Target, a pyridoxamine 5'-phosphate oxidase family protein from Propioniciclava: MIPGYFVTIDADECLRLLGEGTIGRVAWVSSRGLQVLPVSYTLVGDAVVFTVAEGTILGELSRPTKVAFEVDDLDTQTATGWSVLAQGETTPFAGDKEALKSLPWVPGHQDIPIAVELSFLAGRSVSAESD

Starting binder, a 94-residue miniprotein: SSPPEKAYEEFLSYAEKYGKEYPELRDALKEEAKKLLEKDPEKYAFYFSFYDELIKQAEEEGNTDPTLMLLILALFIAKFIESEGGYFSFFINN

Computed backbone of the complex, before any changes:
């Protein structure tokens, strides 16, 4: 018997979960191949925003780049939790800098805020049935 | 409900469908998926079935840019490998 039920998460709930999360994974095809890296992020409007440091592989995202982004809270032992998946392209963040206060900053580094304008957003959850 | 083999076969078909521009990444994703399923068939049948719907939803909504779809597959494989305490190794054709 497969425990629990898979449930599709609608777009409003996906955005709510993204807004509550703090760390996600960004994936792109870099100059040195596939990268999948964790980033601290914040949701500004409907865009995923994080900072990248010049001179790092992550810094490539300061130029327009196709990315996939994912946040989850999935327990692999109980097979319960959720995942939210997004696709989009990176752009310079042009919004209010007050929105960036939650993001980590390293003194002396040139961190560049970028936004991922989402072209796709979907989520799924699973929970165990009570029995 | 699809049997575990069907969900895995669908993952492979997505890699073939969307991986034409990046054949080395496509092949790496297929190889890693095979290793994961062989290592723990029940766990990864669950994960392939769980994430298959997200891939299907992207197709239904017309968000089918091949690079973005392939990146979704890479995210899932990386997630699965990390759940085993490993790192998803990068595979590139320069």
């Amino acid at each position: 018997m497969i425990p629990g039920y898979f449930v599709t998460i609608d777009a409003d709930e996906c955005l709510r979960l993204l807004g509550e999360g703090t760390i996600g994974r960004v994936a792109w095809v870099s100059s040195r191949g596939l990268q999948v890296l964790p980033v601290s992020y914040t949701l500004v409007g409907d865009a995923v925003v994080f900072t990248v440091a010049e001179g790092t592989i992550l810094g490539e995202l300061s130029r327009p780049t196709k990315v996939a982004f994912e946040v989850d809270d999935l327990d692999t032992q109980t097979a319960t939790g959720w995942s939210v998946l997004a696709q989009g392209e990176t752009t310079p963040f042009a919004g209010d800098k007050e929105a960036l206060k939650s993001l980590p900053w390293v003194p002396g580094h040139q961190d560049i805020p970028i936004a991922v304008e989402l072209s796709f957003l979907a989520g799924r959850s699973v929970s165990a049935e009570s029995d | 409900s699809s049997p575990p083999e069907k969900a895995y076969e669908e993952f492979l078909s997505y890699a073939e469908k969307y991986g034409k521009e990046y054949p080395e990444l496509r092949d790496a994703l297929k190889e890693e998926a095979k290793k994961l399923l062989e290592k723990d068939p029940e766990k990864y049948a669950f994960y392939f079935s769980f994430y298959d719907e997200l891939i299907k939803q992207a197709e239904e909504e017309g968000n089918t840019d091949p690079t973005l779809m392939l990146l979704i597959l890479a995210l899932f494989i990386a997630k699965f490998i990390e759940s085993e305490g490993g790192y998803f190794s990068f595979f590139i054709n320069n």

The site is mostly beta strand. The binder's helix 3 lies along target F6, L74 and F120 to V126, while helix 4 crosses target A27, A68 and L85, near the charged R25, K66, E70 and D72. Helix 2 and the binder's tail reach target L34.

All structures and binding outcomes here are computed, not measured. Each variant is compared with the baseline, the best design so far, and residues belong to the binder unless marked as the target's.

Up, down or flat: binding after F46->L and E53->L in helix 3?

Prediction: Sharply down. F46 spans target F6, A79 and V126, whereas leucine reaches only target P3 and F6. L53 stays beside target R124, adding a backbone hydrogen bond, but has no negative charge to offer it. S49 and F50 lose their backbone bonds to that arginine. Losing the ring, the charge or both could be responsible.

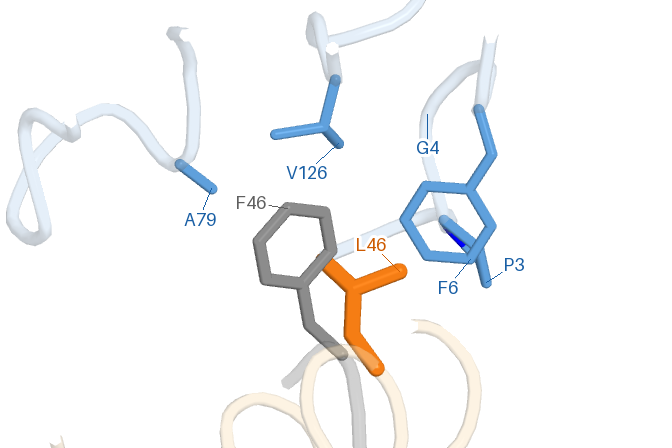
F46->L near target F6, A79 and V126, with the old side chain gray, the new one orange and target residues blue. Dashes in these pictures mark polar contacts in a single prediction; only those that persist from model to model count as bonds in the text.

Could you tell me whether A58->E in helix 3 with M69->S in helix 4 is likely to hurt the interaction?

Prediction: Yes, badly. A58 sits against target F120, and M69 grazes target Q87. The variant cannot be placed reliably on the target, so its contacts are unknown. A charge beside the aromatic ring may be unwelcome, or shortening the methionine may weaken the binder's own packing.

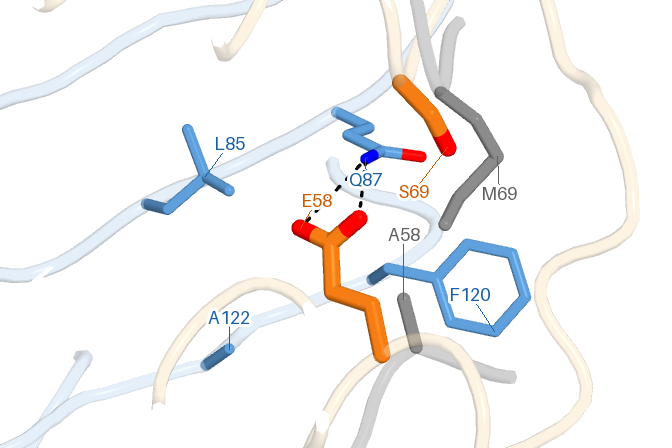
A58->E and M69->S with target L85, Q87, F120 and A122.

Would F50->Q and A58->F, both in helix 3, disrupt binding?

Prediction: Yes, severely. F50 fills a patch formed by target F6, L74, S83 and R124 to V126, of which glutamine retains only F6. F58 adds target L85, Q87 and A122, but Y47 leaves target L74 and T76. A polar amide probably suits the patch poorly, though the bulky F58 may also displace the helix.

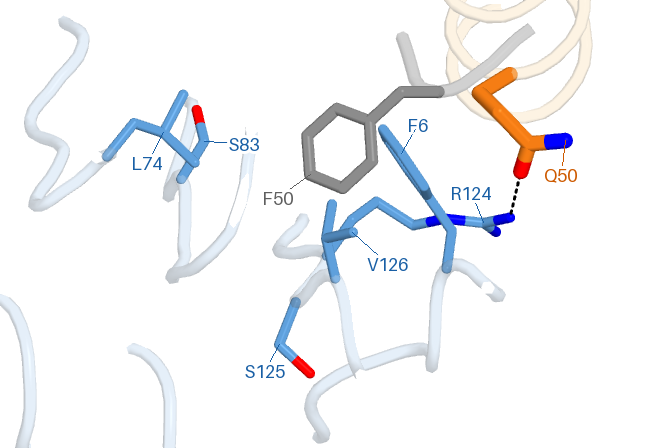
F50->Q with target F6, L74, S83 and R124 to V126.

Does binding go up, down or stay flat after T67->K in helix 4?

Prediction: Far down. Threonine only brushes target V29. Lysine presses against it, while L68 loses its backbone hydrogen bond to target Q87 and L54 leaves target L85. A long, positive side chain near target K66 may push the helix out of position.

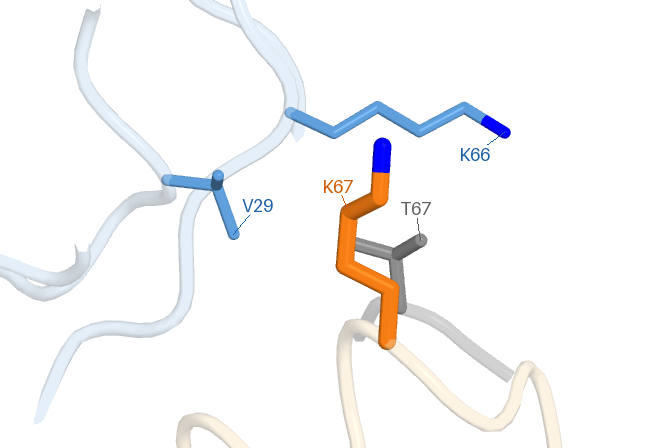
T67->K with target V29 and K66.

Is K43->H in helix 3 with E82->D in helix 4 likely to hurt the interaction?

Prediction: Yes, it likely does. Either residue at 43 just skims target T76. E82 forms a salt bridge with target R25, which the shorter aspartate fails to keep, and the backbone bonds from S49 and F50 to target R124 also disappear. Lost reach at 82 is a plausible cause, although it is not tested alone.

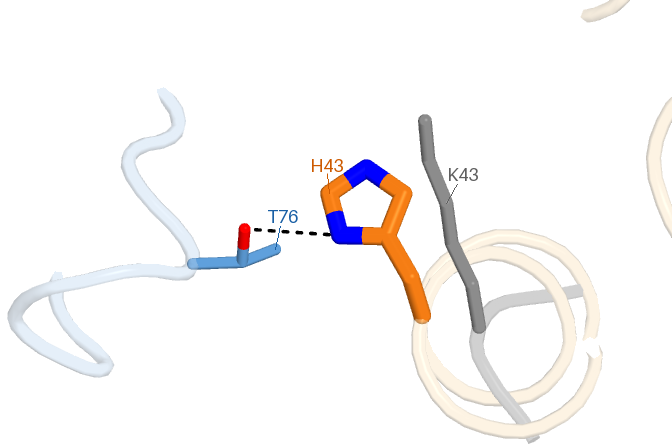
K43->H beside target T76.

Would Y44->F and L54->K in helix 3 disrupt binding?

Prediction: No, they enhance it. Position 44 stays off the interface. L54 lies against target L85 and A122 to R124. Lysine still touches target L85 and A122, and adds a salt bridge to target E70 and a hydrogen bond to target S83. Y51 also bonds to target E70. Lysine's carbon chain and charged tip seem to suit this mixed surface, though Y44->F may contribute. The gain comes despite F50 losing its backbone bond to target R124, so that bond appears dispensable. Both replacements enter the baseline.

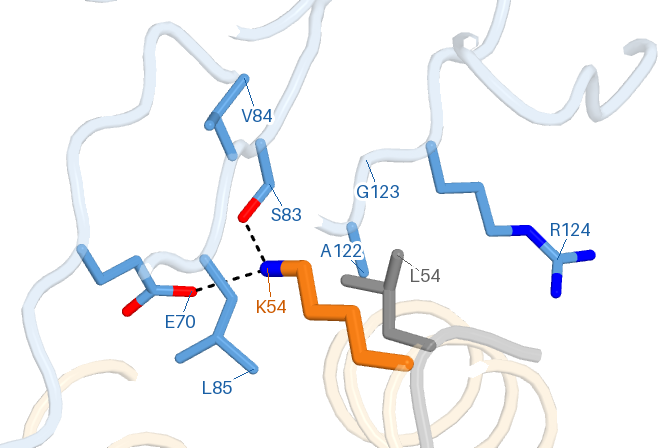
L54->K with target E70, S83, L85 and A122 to R124.

Up, down or flat: binding after L25->H in helix 2 and A74->K in helix 4?

Prediction: Flat. Both positions still touch target L34, and K74 extends to target V36, while L71 and L75 lose target A68. This edge seems to tolerate polar residues, without profiting from them.

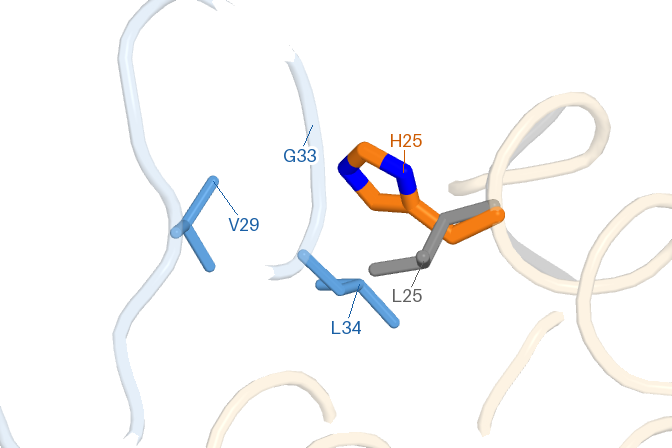
L25->H with target V29, G33 and L34.

Could you say whether L70->F in helix 4 is likely to hurt the interaction?

Prediction: No, it should help. Leucine has no lasting contact with the target, and phenylalanine only grazes target L34. Elsewhere, Y22 meets target V29, T67 meets target K66 and F88 shifts from target P38 to V36, while F90 loses a backbone bond to target V36. The ring may help indirectly by adjusting the binder's packing, but the contacts do not settle this. F70 joins the baseline.

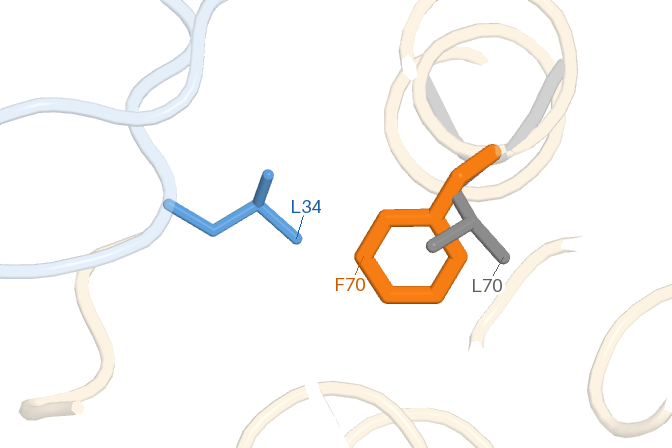
L70->F near target L34.

Would S89->L in the tail disrupt binding?

Prediction: No, binding looks undisturbed. Serine lightly touches target Q35 to L37, and leucine finds no stable partner, so the added hydrophobic surface apparently goes unused.

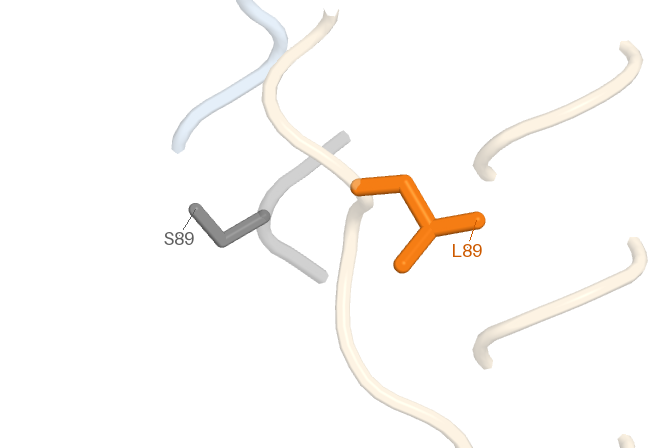
S89->L, with the old binder laid onto the new pose and no target residue close enough to draw.

Is binding up, down or flat after L68->Q in helix 4?

Prediction: Flat. L68 contacts target K66, V67 and Q87, with a backbone hydrogen bond to the last. Glutamine gives up target V67 and that bond, but bonds to the backbone of target G88. The exchange seems roughly even.

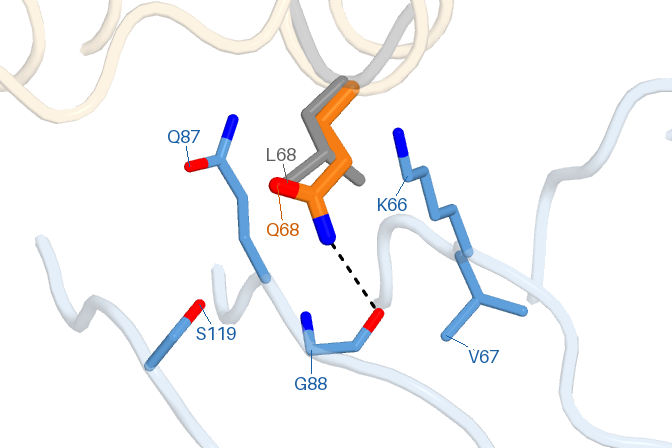
L68->Q with target K66, V67, Q87 and G88.

Are Y47->F in helix 3 and I92->M in the tail likely to hurt the interaction?

Prediction: No, it probably stays the same. F47 covers target L74 and T76 as tyrosine does, suggesting that the hydroxyl is unnecessary. Methionine, like isoleucine, only skims target R32 and G33.

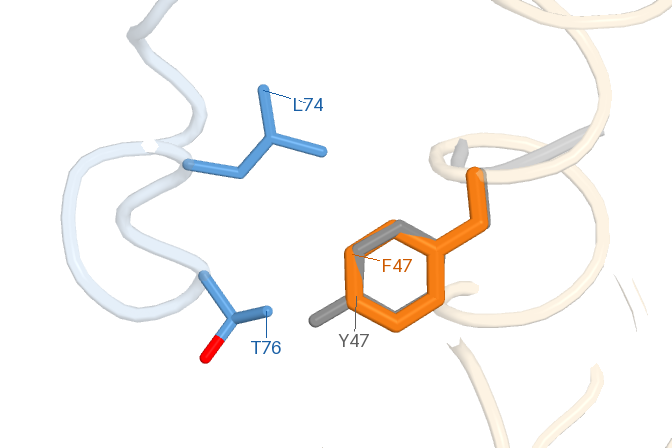
Y47->F with target L74 and T76.

Would L75->F in helix 4 disrupt binding?

Prediction: Yes, binding weakens. Leucine sits against target A27, A68 and E70. Phenylalanine keeps these and adds target R25, V26, V36, F69 and L85. The ring is probably too large for the space, so its extra contacts may reflect crowding.

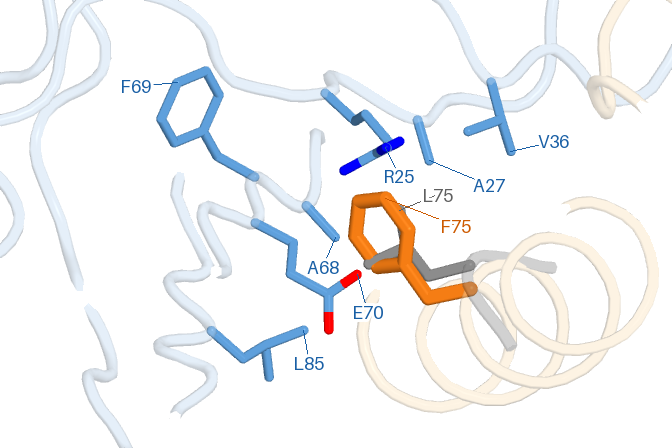
L75->F among target R25, A27, V36, A68, F69, E70 and L85.

Up, down or flat: binding after F50->M in helix 3 and K79->H in helix 4?

Prediction: Flat. Methionine loses target R124 to V126 but, unlike the earlier glutamine, holds target L74 and S83 as well as F6. A sizeable nonpolar side chain may therefore suffice. H79 trades a salt bridge to target D72 for a hydrogen bond and removes a positive charge near target R25. K54 loses its salt bridge to target E70, so either that pairing is not essential or other changes offset it.

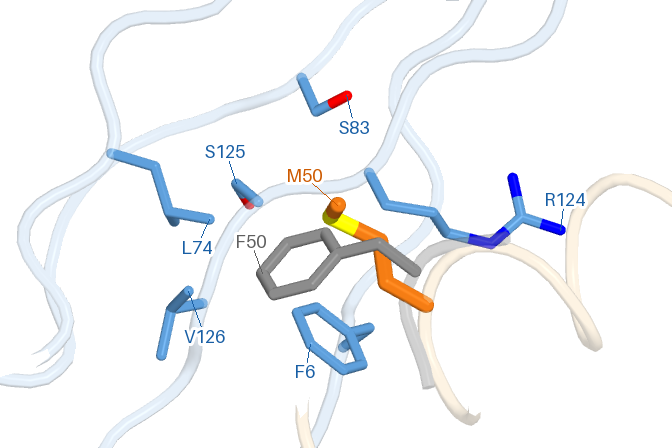
F50->M with target F6, L74, S83 and R124 to V126.

Could you tell me whether Q57->E in helix 3 with I92->N in the tail is likely to hurt the interaction?

Prediction: No, little should change. Position 57 moves from target A122 to F120, which E61 releases, and gains no salt bridge. N92 only brushes target R32. Both positions appear peripheral.

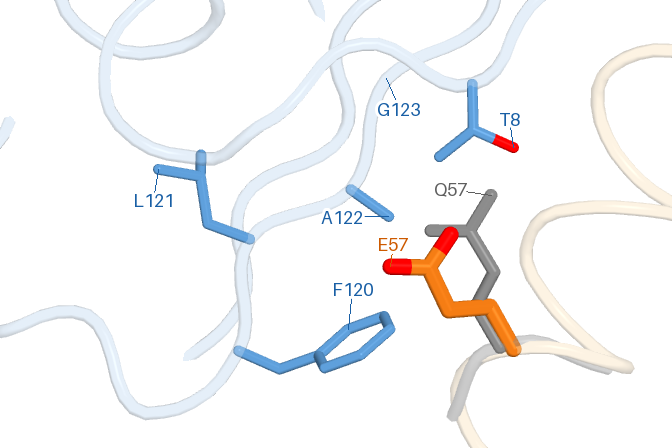
Q57->E with target T8 and F120 to G123.

Would Y22->F, in the loop before helix 2, and F46->Y in helix 3 disrupt binding?

Prediction: No, it looks unaffected. F22 keeps target V29, and Y46 keeps target A79 while losing V126. Both remain aromatic, which may be why they are tolerated, though the earlier leucine at 46 is never tested alone.

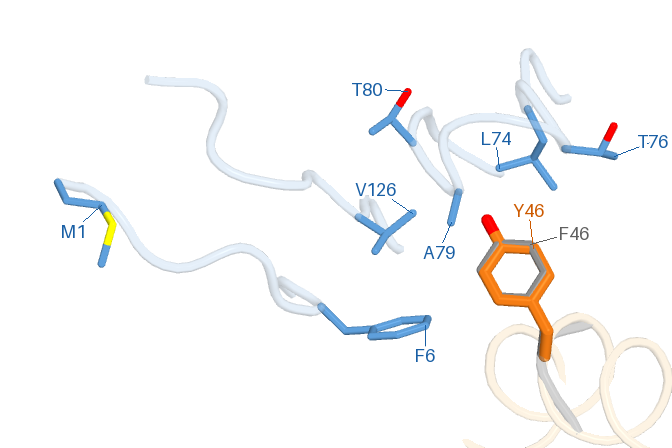
F46->Y with target F6, L74, T76, A79 and V126.

Does binding go up, down or stay flat after S89->Y and F91->Q in the tail?

Prediction: It stays flat. Tyrosine rests on target L37, which serine only grazes, while Q91 keeps target Q35 but loses R32. F90 regains its backbone bond to target V36. These gains and losses may cancel, or simply matter little.

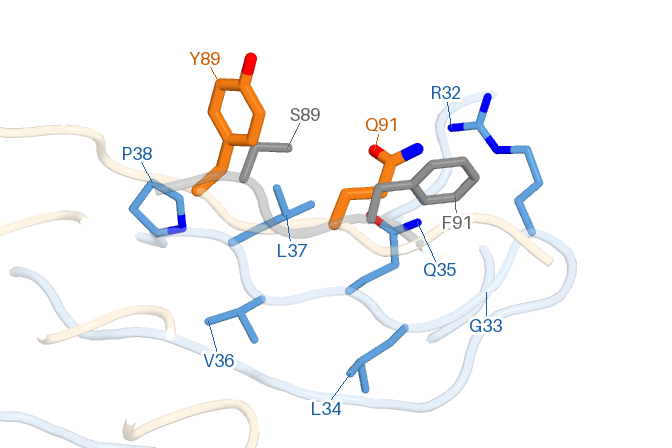
S89->Y and F91->Q along target R32 to P38.

Is Q57->E in helix 3 with F90->M in the tail likely to hurt the interaction?

Prediction: No, it probably holds steady. E57 again moves from target A122 to F120. Methionine preserves F90's contact with target L34 and adds a backbone hydrogen bond to it, so a ring seems unnecessary here.

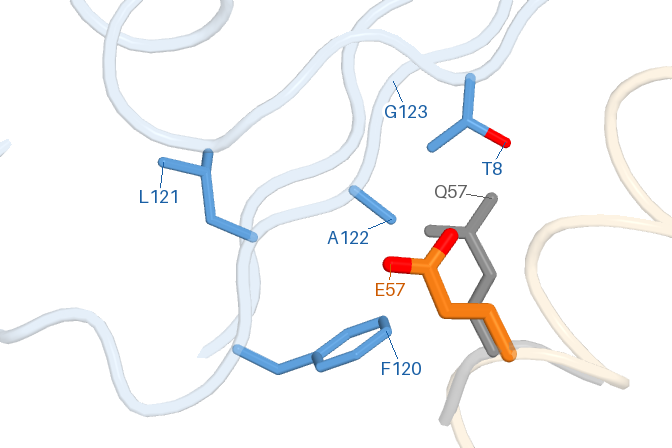
Q57->E beside target T8 and F120 to G123.

Would I92->F in the tail disrupt binding?

Prediction: No, it remains about the same. Isoleucine skims target R32 and G33, whereas F92 forms a backbone hydrogen bond to target R32. With methionine and asparagine also tolerated, the side chain seems to matter little.

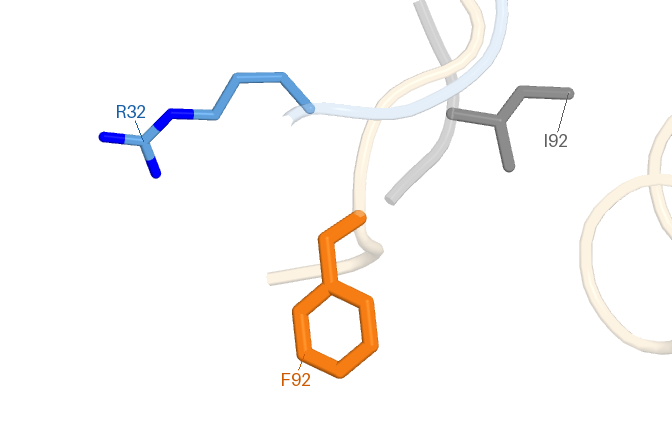
I92->F near target R32, with the old binder laid onto the new pose.

The best design carries Y44->F, L54->K and L70->F. It is predicted to bind far better than the starting binder, with a confidently modelled interface.

Final binder: SSPPEKAYEEFLSYAEKYGKEYPELRDALKEEAKKLLEKDPEKFAFYFSFYDEKIKQAEEEGNTDPTLMFLILALFIAKFIESEGGYFSFFINN

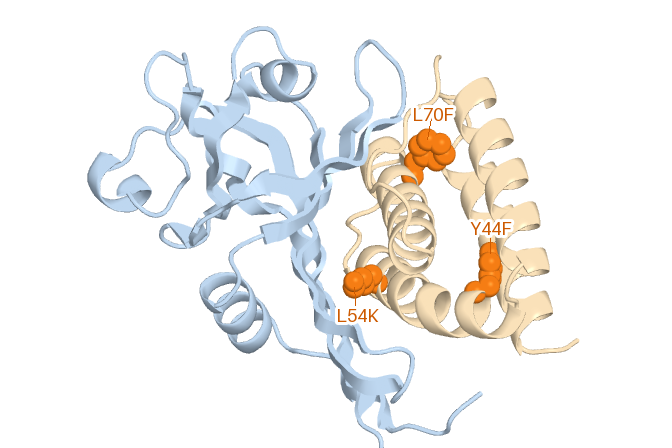
The final complex, with the target pale blue, the binder pale orange and the side chains changed from the start as orange spheres.

The predictions favor an interface carried by helices 3 and 4. In helix 3, they favor aromatic residues at 46 and 47, a large nonpolar residue at 50 against target F6 and L74, and lysine at 54 reaching target E70 and S83. In helix 4, they favor phenylalanine at 70, leucine at 75 over target A27 and A68, a hydrogen-bond donor at 79 for target D72, and glutamate at 82 for target R25. Position 57 and the tail positions 89 to 92 tolerate changes with no predicted gain.

The clearest replacements to avoid are lysine at 67 and phenylalanine at 75, each predicted to weaken binding alone. Paired variants also caution against leucine at 46 or 53, glutamine at 50, a charged or bulky residue at 58, serine at 69, histidine at 43 and aspartate at 82. Overall, the predictions favor side chains that match the available space and polarity over those that merely touch more of the target.